Student: The site's most distinctive residue is an aromatic one, a phenylalanine just before the end of the target chain. The target is the ATP synthase epsilon chain from Aliarcobacter butzleri: MDTIKLSIVTPNGEIFNDDVKTVTLPGKEGEFGVLPGHSSLVSSLTVGVIVIEKVDSTEAVAINWGHVKVDEKSVDVLADGAIALTAGKDSEIAKNIEAAKELVNSVKDSNISVAAVEAKINSFA

The binder is a nanobody, which starts as: QVQLQESGGGLVQPGGSLRLSCAASGTGSRLNAMGWYRQAPGKERELVASINVRGKLDYAESVEGRFTISRDNVKNTLYLQMNSLKPEDTAMYYCRDEIFDSWGQGTQVTVSS

The two are predicted to dock like this:
Amino acid sequence: MDTIKLSIVTPNGEIFNDDVKTVTLPGKEGEFGVLPGHSSLVSSLTVGVIVIEKVDSTEAVAINWGHVKVDEKSVDVLADGAIALTAGKDSEIAKNIEAAKELVNSVKDSNISVAAVEAKINSFA
Amino acid sequence: QVQLQESGGGLVQPGGSLRLSCAASGTGSRLNAMGWYRQAPGKERELVASINVRGKLDYAESVEGRFTISRDNVKNTLYLQMNSLKPEDTAMYYCRDEIFDSWGQGTQVTVSS
């Protein structure tokens, strides 16, 4: 088994639901990666970019904060706000890049470098 | 994560050309957002050229028109074609994975008459 099920949801709906090879998450104590068969954990997520590796593509979702539950077969993210950076047509992607920058810049009580998060967002622009 | 190895540096006369390569390997070694940086002695490391996930290119003003970044996802290799080289291009050149913030060990380019 070389994939793990990733779900990213917000109070307003589902942002991502698919099998992925790996996912990198912005944990409060630093970025961490999850591969299939990862031990169980629960963690808080800070402002940042969830980086998703699929077989033939790299996708990304910007979040302002959230929580994650990891099991051997699944990763379940609940985010307060989330913007998919790589979904849709080119014109939709450009709008989502700007929305993601607004989302991450709205985080007022963070020691995280917004410039570093924006740089990662721009890698998908 | 991605392991990066640069090659293709060397000594070249002003006006000459070099092609740098950066081979990527490791788990999840897909080339997406990549960059070439350089560092001359006593100076800070600076961006030379980058290519993002969607293929958008960015060049430092000092190299625009002379350098070309490209990537080959079949060979998992990033390239920097450097033409019309000048002594001020002398530096250690590094490739970087912009998503995972991984760096190679560098390759020296020296432009001298």

How does it sit?

Tutor: Numbering each chain sequentially, rather than by an antibody scheme, that phenylalanine is target F124. The binder's CDR2 loop lies along target S123 to A125, CDR1 reaches target D56 to T58 and S123, and CDR3 covers target V51 and F124. All structures and effects here are computed, not measured, and each outcome reflects how a predicted interface is rated. Every mutant is compared with the parent sequence, the best design so far.

Student: What happens with R54D and F100M?

Tutor: The mutant ranks far lower and has no reliable placement. In CDR2, R54 forms a salt bridge with target D90 and rests against target I93, F124 and A125, while F100 in CDR3 touches target V51. Aspartate shortens the reach and reverses the charge, but either mutation could be responsible.

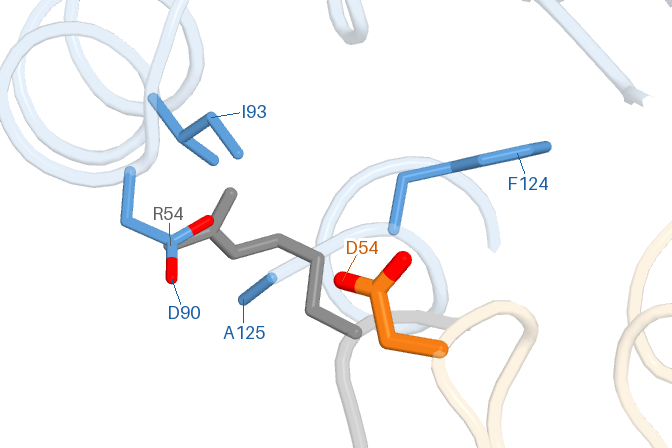
R54D near target D90, I93, F124 and A125, with the old side chain gray, the new one orange and the target blue. In every panel, a dashed line is a polar contact in that particular model; some don't hold up in repeat predictions, and the text doesn't count them.

Student: And R30G with F100W?

Tutor: That pair is predicted to bind far more weakly, and its position becomes uncertain. Glycine removes the CDR1 arginine that hydrogen bonds to the target D56 backbone, while tryptophan adds bulk beside target V51. The two effects cannot be separated.

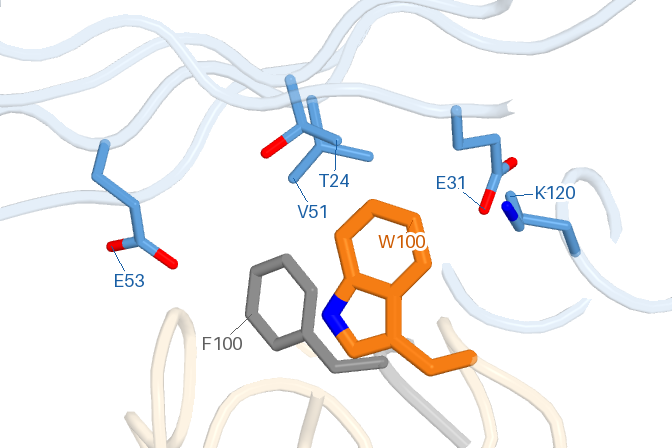
F100W among target T24, E31, V51, E53 and K120.

Student: What does N32L do?

Tutor: It scores far below the parent, with no dependable binding geometry. N32 in CDR1 hydrogen bonds to target T58. Leucine is similar in size but cannot make that bond, so polarity probably matters here.

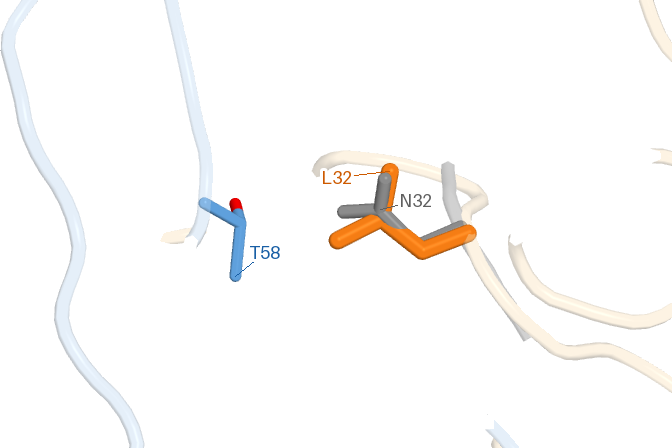
N32L beside target T58.

Student: How about G28D?

Tutor: It ranks about level with the parent, which stays. This CDR1 glycine has no lasting contact, and aspartate brings a negative charge near the target's acidic E53 without gaining a partner.

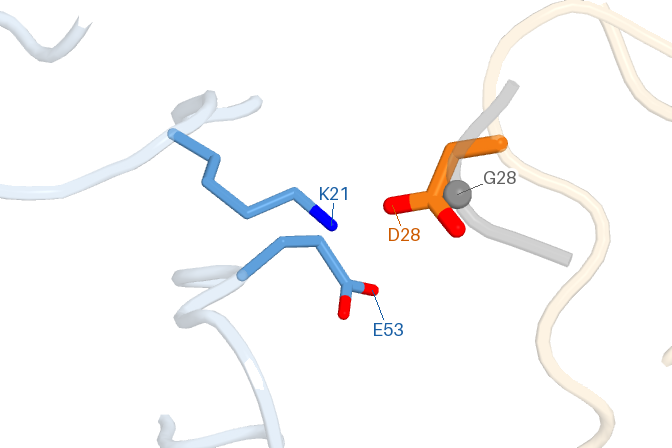
G28D near target K21 and E53.

Student: What of R54N with F100I?

Tutor: This is expected to be a far weaker binder, and no clear arrangement emerges. Asparagine lacks arginine's length and its charge for target D90, and isoleucine replaces the ring against target V51. Either loss might contribute.

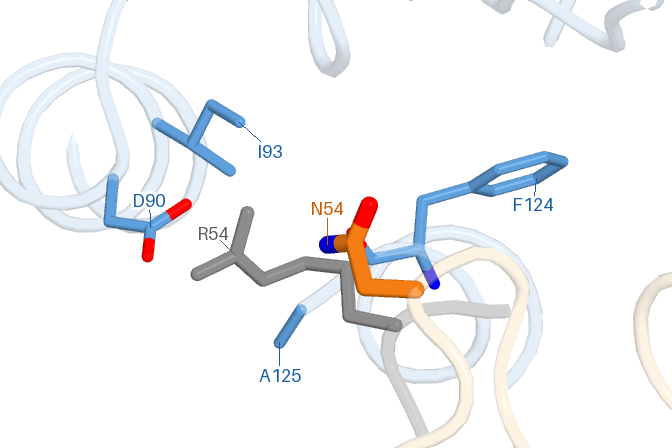
R54N with target D90, I93, F124 and A125.

Student: What does N52T do?

Tutor: It ranks far higher and becomes the parent sequence. In CDR2, threonine keeps asparagine's hydrogen bond to the target A125 backbone, though it gives up contact with target S123. Binder R54 gains a backbone-to-backbone bond with that same alanine. The compact side chain may let the loop settle against the target's tail.

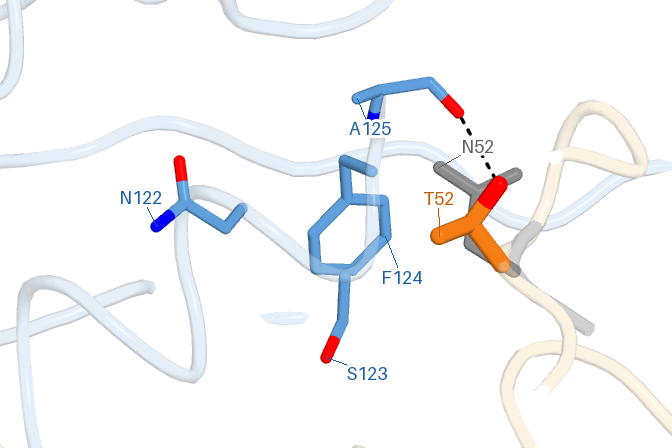
N52T alongside target N122, S123, F124 and A125.

Student: And R54V?

Tutor: Binding is predicted to be far weaker, and the nanobody finds no settled position. Valine can neither pair with target D90 nor, presumably, stretch across target I93 and A125. This single mutation shows that the arginine matters in its own right.

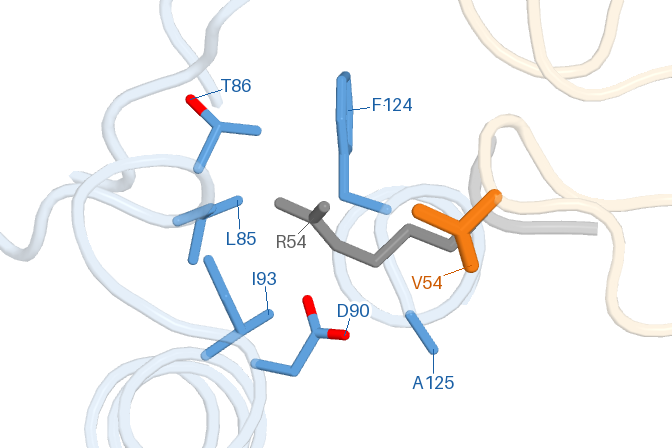
R54V overlaid on the parent's pose, with target L85, T86, D90, I93, F124 and A125.

Student: What about R54F?

Tutor: It scores far below the parent. The ring lies against target T86, I93 and F124, but the salt bridge and the backbone bond to target A125 disappear. Binder V53 also loses its packing against target S123. Hydrophobic contact apparently cannot replace arginine's combination of reach and polar bonding.

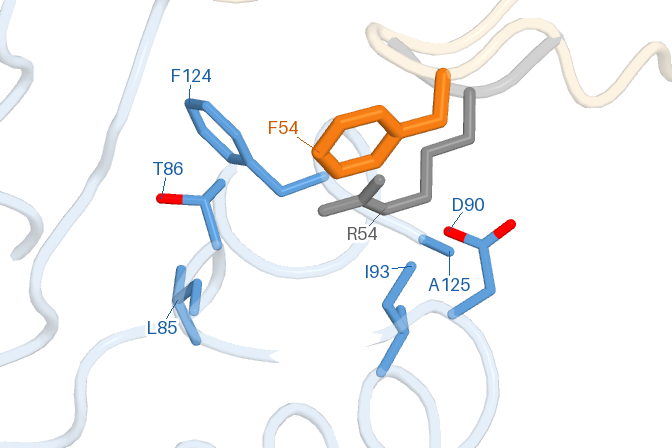
R54F among target L85, T86, D90, I93, F124 and A125.

Student: How do N32D and T52R fare together?

Tutor: The mutant ranks lower. D32 preserves the hydrogen bond to target T58, but R52 only grazes the target's tail, and binder positions 52 and 54 both lose their bonds to target A125. Binder A33 leaves target S123, although binder D101 gains a salt bridge with target K120. The lost contacts point toward T52R, without isolating it.

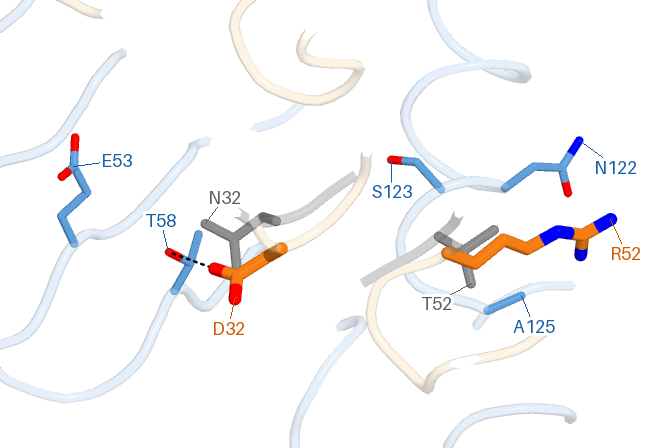
T52R and N32D with target E53, T58, N122, S123 and A125.

Student: What happens with V53Y?

Tutor: It is predicted to bind more tightly and is carried forward. This CDR2 position keeps its backbone bond with target S123 and its contact with target F124. The longer tyrosine also reaches target T86 and T58, hydrogen bonding to the latter's backbone, which plausibly ties the site together. Binder R54 trades its salt bridge for bonds to the backbone of target L85 and T86, so pairing with target D90 appears optional.

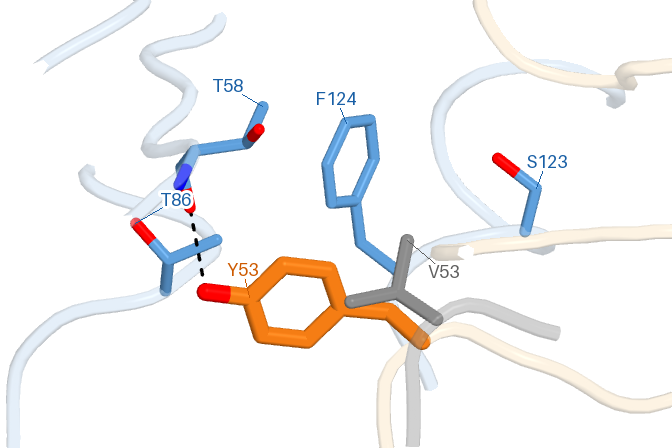
V53Y with target T58, T86, S123 and F124.

Student: And G28D together with F100R?

Tutor: The pair scores above the parent, and both mutations are kept. R100 exchanges phenylalanine's packing against target V51 and E53 for a salt bridge with that glutamate and a hydrogen bond to target T58. D28, though still near the glutamate, now pairs with target K21, and binder T52 gains contact with target S123. Complementary charges probably help. G28D alone was neutral in an earlier parent, which hints at F100R, but its new salt bridge leaves the credit open.

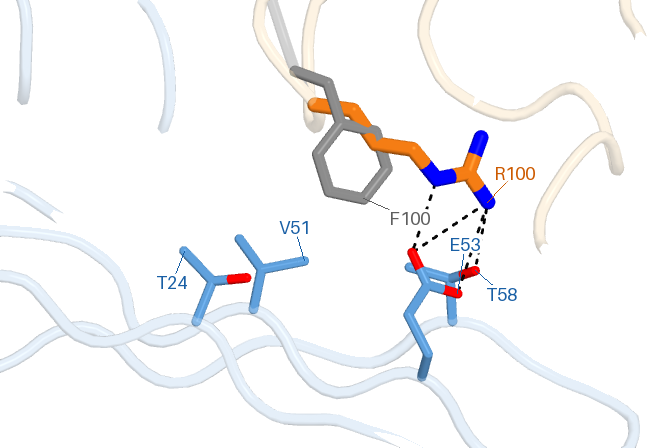
F100R near target T24, V51, E53 and T58.

Student: What about T52I with I99A?

Tutor: That mutant is expected to be a far weaker binder, with no trustworthy placement. Isoleucine lacks threonine's hydroxyl for bonding to target A125. In CDR3, alanine removes most of the side chain that fits against target V51 and F124. Either could undermine the interface.

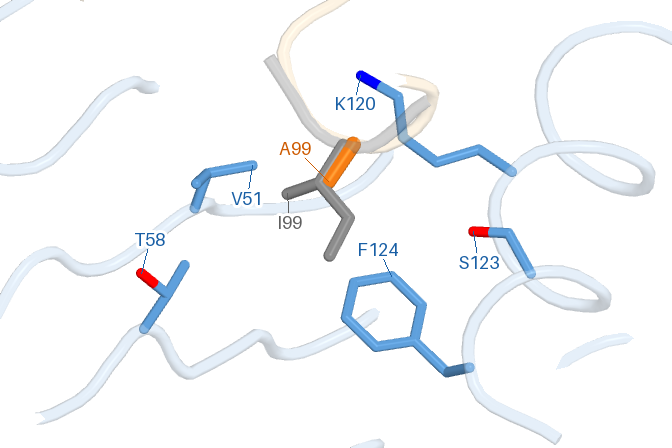
I99A superimposed on the parent's pose, with target V51, T58, K120, S123 and F124.

Student: How about R30K and D101Y?

Tutor: Together they rank lower. K30 only brushes target D56, losing arginine's hydrogen bond. In CDR3, Y101 leans on target K120 where aspartate made a salt bridge. Removing the negative charge near target E31 does not seem to compensate, and neither mutation is isolated.

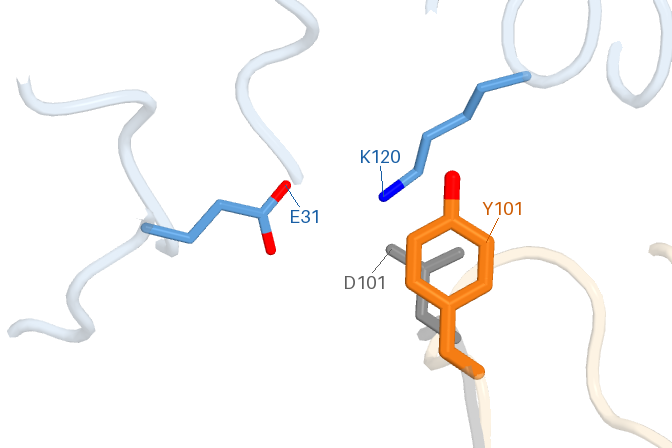
D101Y beside target E31 and K120.

Student: What does A33G do?

Tutor: It is predicted to bind more weakly. The alanine's methyl group in CDR1 sits against target S123, and glycine loses that contact. Binder D28 also parts from target K21 and E53, suggesting that the added flexibility unsettles the loop.

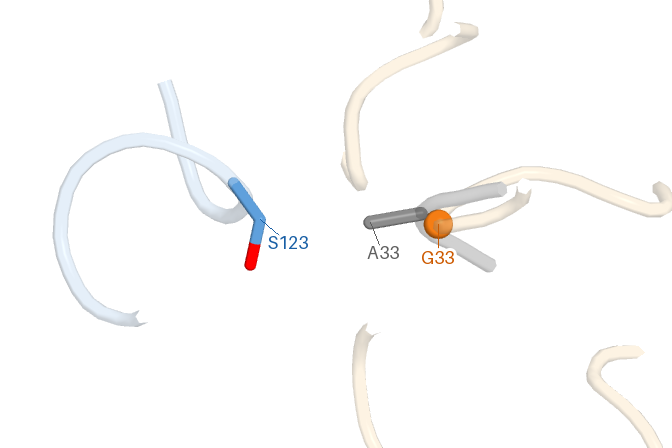
A33G next to target S123.

Student: And Y53R with I99V?

Tutor: This mutant scores far below the parent, and its placement is unresolved. A flexible, charged chain replaces the ring against target T86 and F124, while valine offers less bulk to target V51 and F124. Both may loosen the packing around the phenylalanine, in unknown proportions.

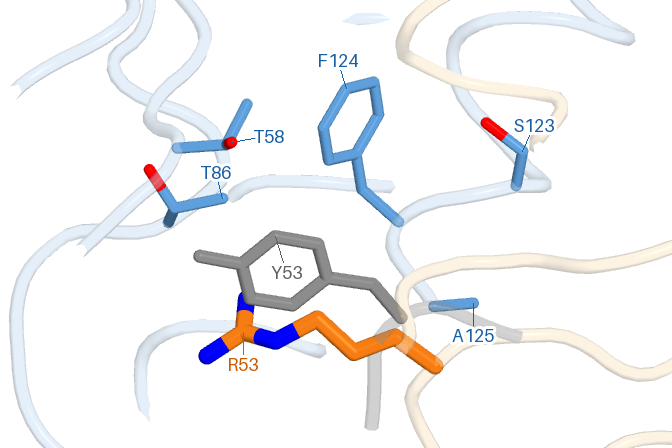
Y53R with target T58, T86, S123, F124 and A125.

Student: What about E98Q?

Tutor: Its rank is essentially unchanged, so the parent stays. Glutamate and glutamine at this CDR3 position both merely skim target K120 and S123, which may be why the charge matters little.

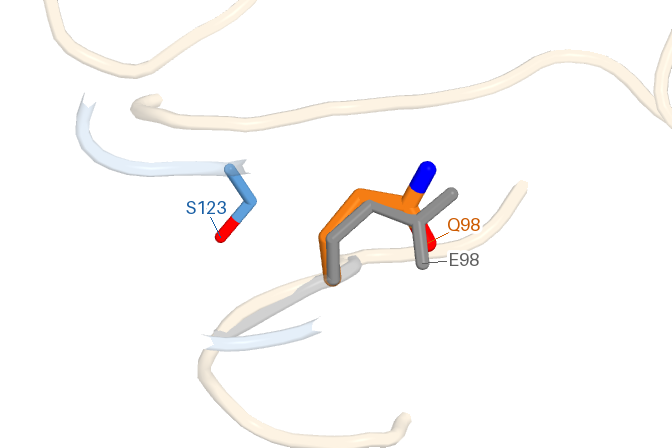
E98Q near target S123.

Student: How do D28Y and D101W fare?

Tutor: The result is expected to be a weaker binder. Y28 lies against target K21, T22 and E53, and W101 against target A116 and K120, but both salt bridges to the lysines are gone. These edges seem to prefer charge pairing to aromatic bulk, though the mutations come only as a pair.

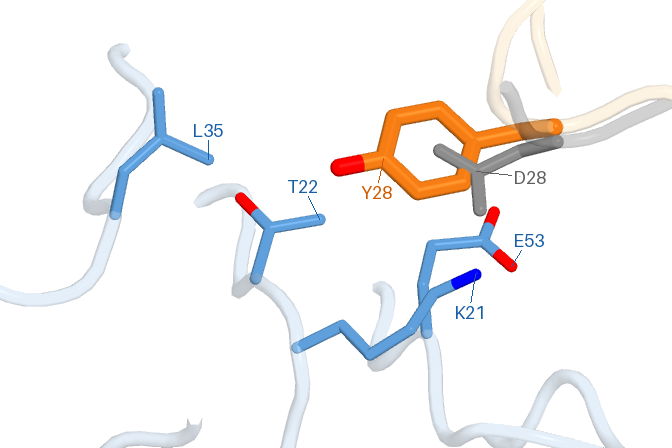
D28Y among target K21, T22, L35 and E53.

Student: What does R30S do?

Tutor: It scores about the same and is not adopted. Serine gives up the hydrogen bond and packing with target D56 and makes only faint contact with target T58. Those arginine contacts look dispensable, which casts suspicion on D101Y in the earlier pairing with R30K.

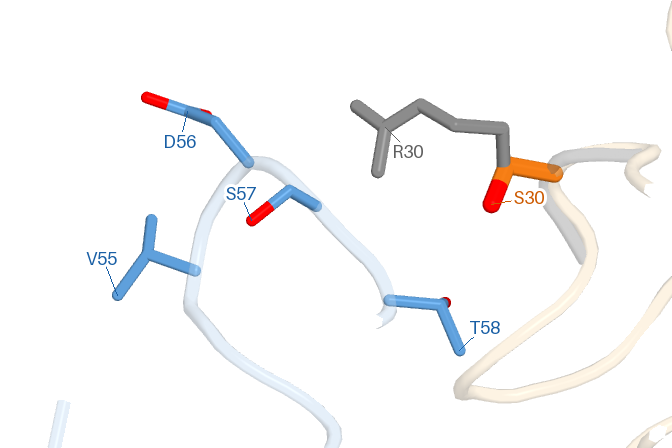
R30S near target V55, D56, S57 and T58.

Student: And R30F with T52F?

Tutor: That combination ranks lower. F30 makes no lasting contact, while F52 touches target A125 but loses threonine's hydrogen bond and its contact with target S123. Since position 30 tolerates serine, T52F is the likelier cause, though that remains an inference.

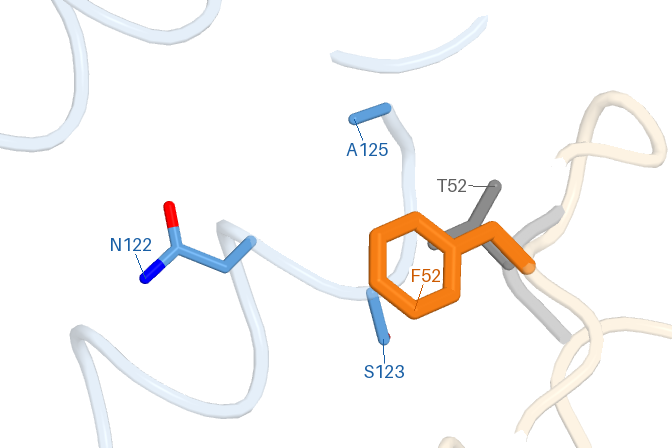
T52F beside target N122, S123 and A125.

Student: Which design comes out best overall?

Tutor: The one carrying G28D, N52T, V53Y and F100R. It ranks far higher than the start and has a confidently predicted interface: QVQLQESGGGLVQPGGSLRLSCAASGTDSRLNAMGWYRQAPGKERELVASITYRGKLDYAESVEGRFTISRDNVKNTLYLQMNSLKPEDTAMYYCRDEIRDSWGQGTQVTVSS

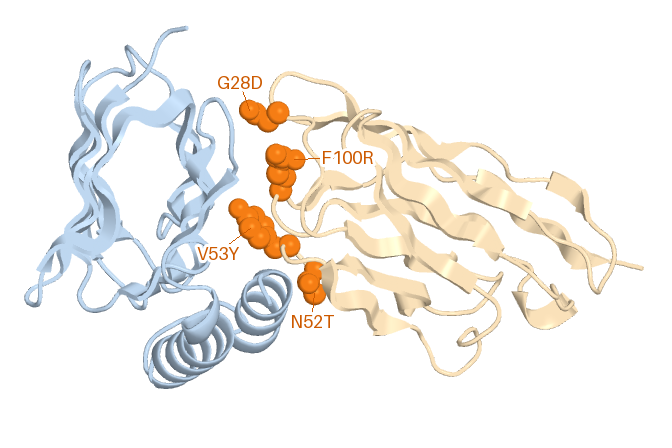
The final complex, with the target pale blue, the binder pale orange and the side chains that differ from the start as orange spheres.

Student: What does this target want from a binder?

Tutor: The predictions favor a CDR2 that hydrogen bonds along the backbone of target S123 to A125. That means a small polar threonine at binder position 52, a tyrosine at 53 spanning target T58, T86 and F124, and a long arginine at 54. In CDR1, they favor a hydrogen-bonding side chain at 32 for target T58 and alanine at 33 against target S123.

With less certainty, because the evidence comes from paired mutations, they favor isoleucine at binder position 99 against target V51 and F124, arginine at 100 for target E53, and aspartates at 28 and 101 for target K21 and K120. Binder positions 30 and 98 allow some freedom. The changes to avoid are replacing R54, putting leucine at 32 or glycine at 33, and probably adding bulk at 52 or trading the salt bridges for aromatic rings.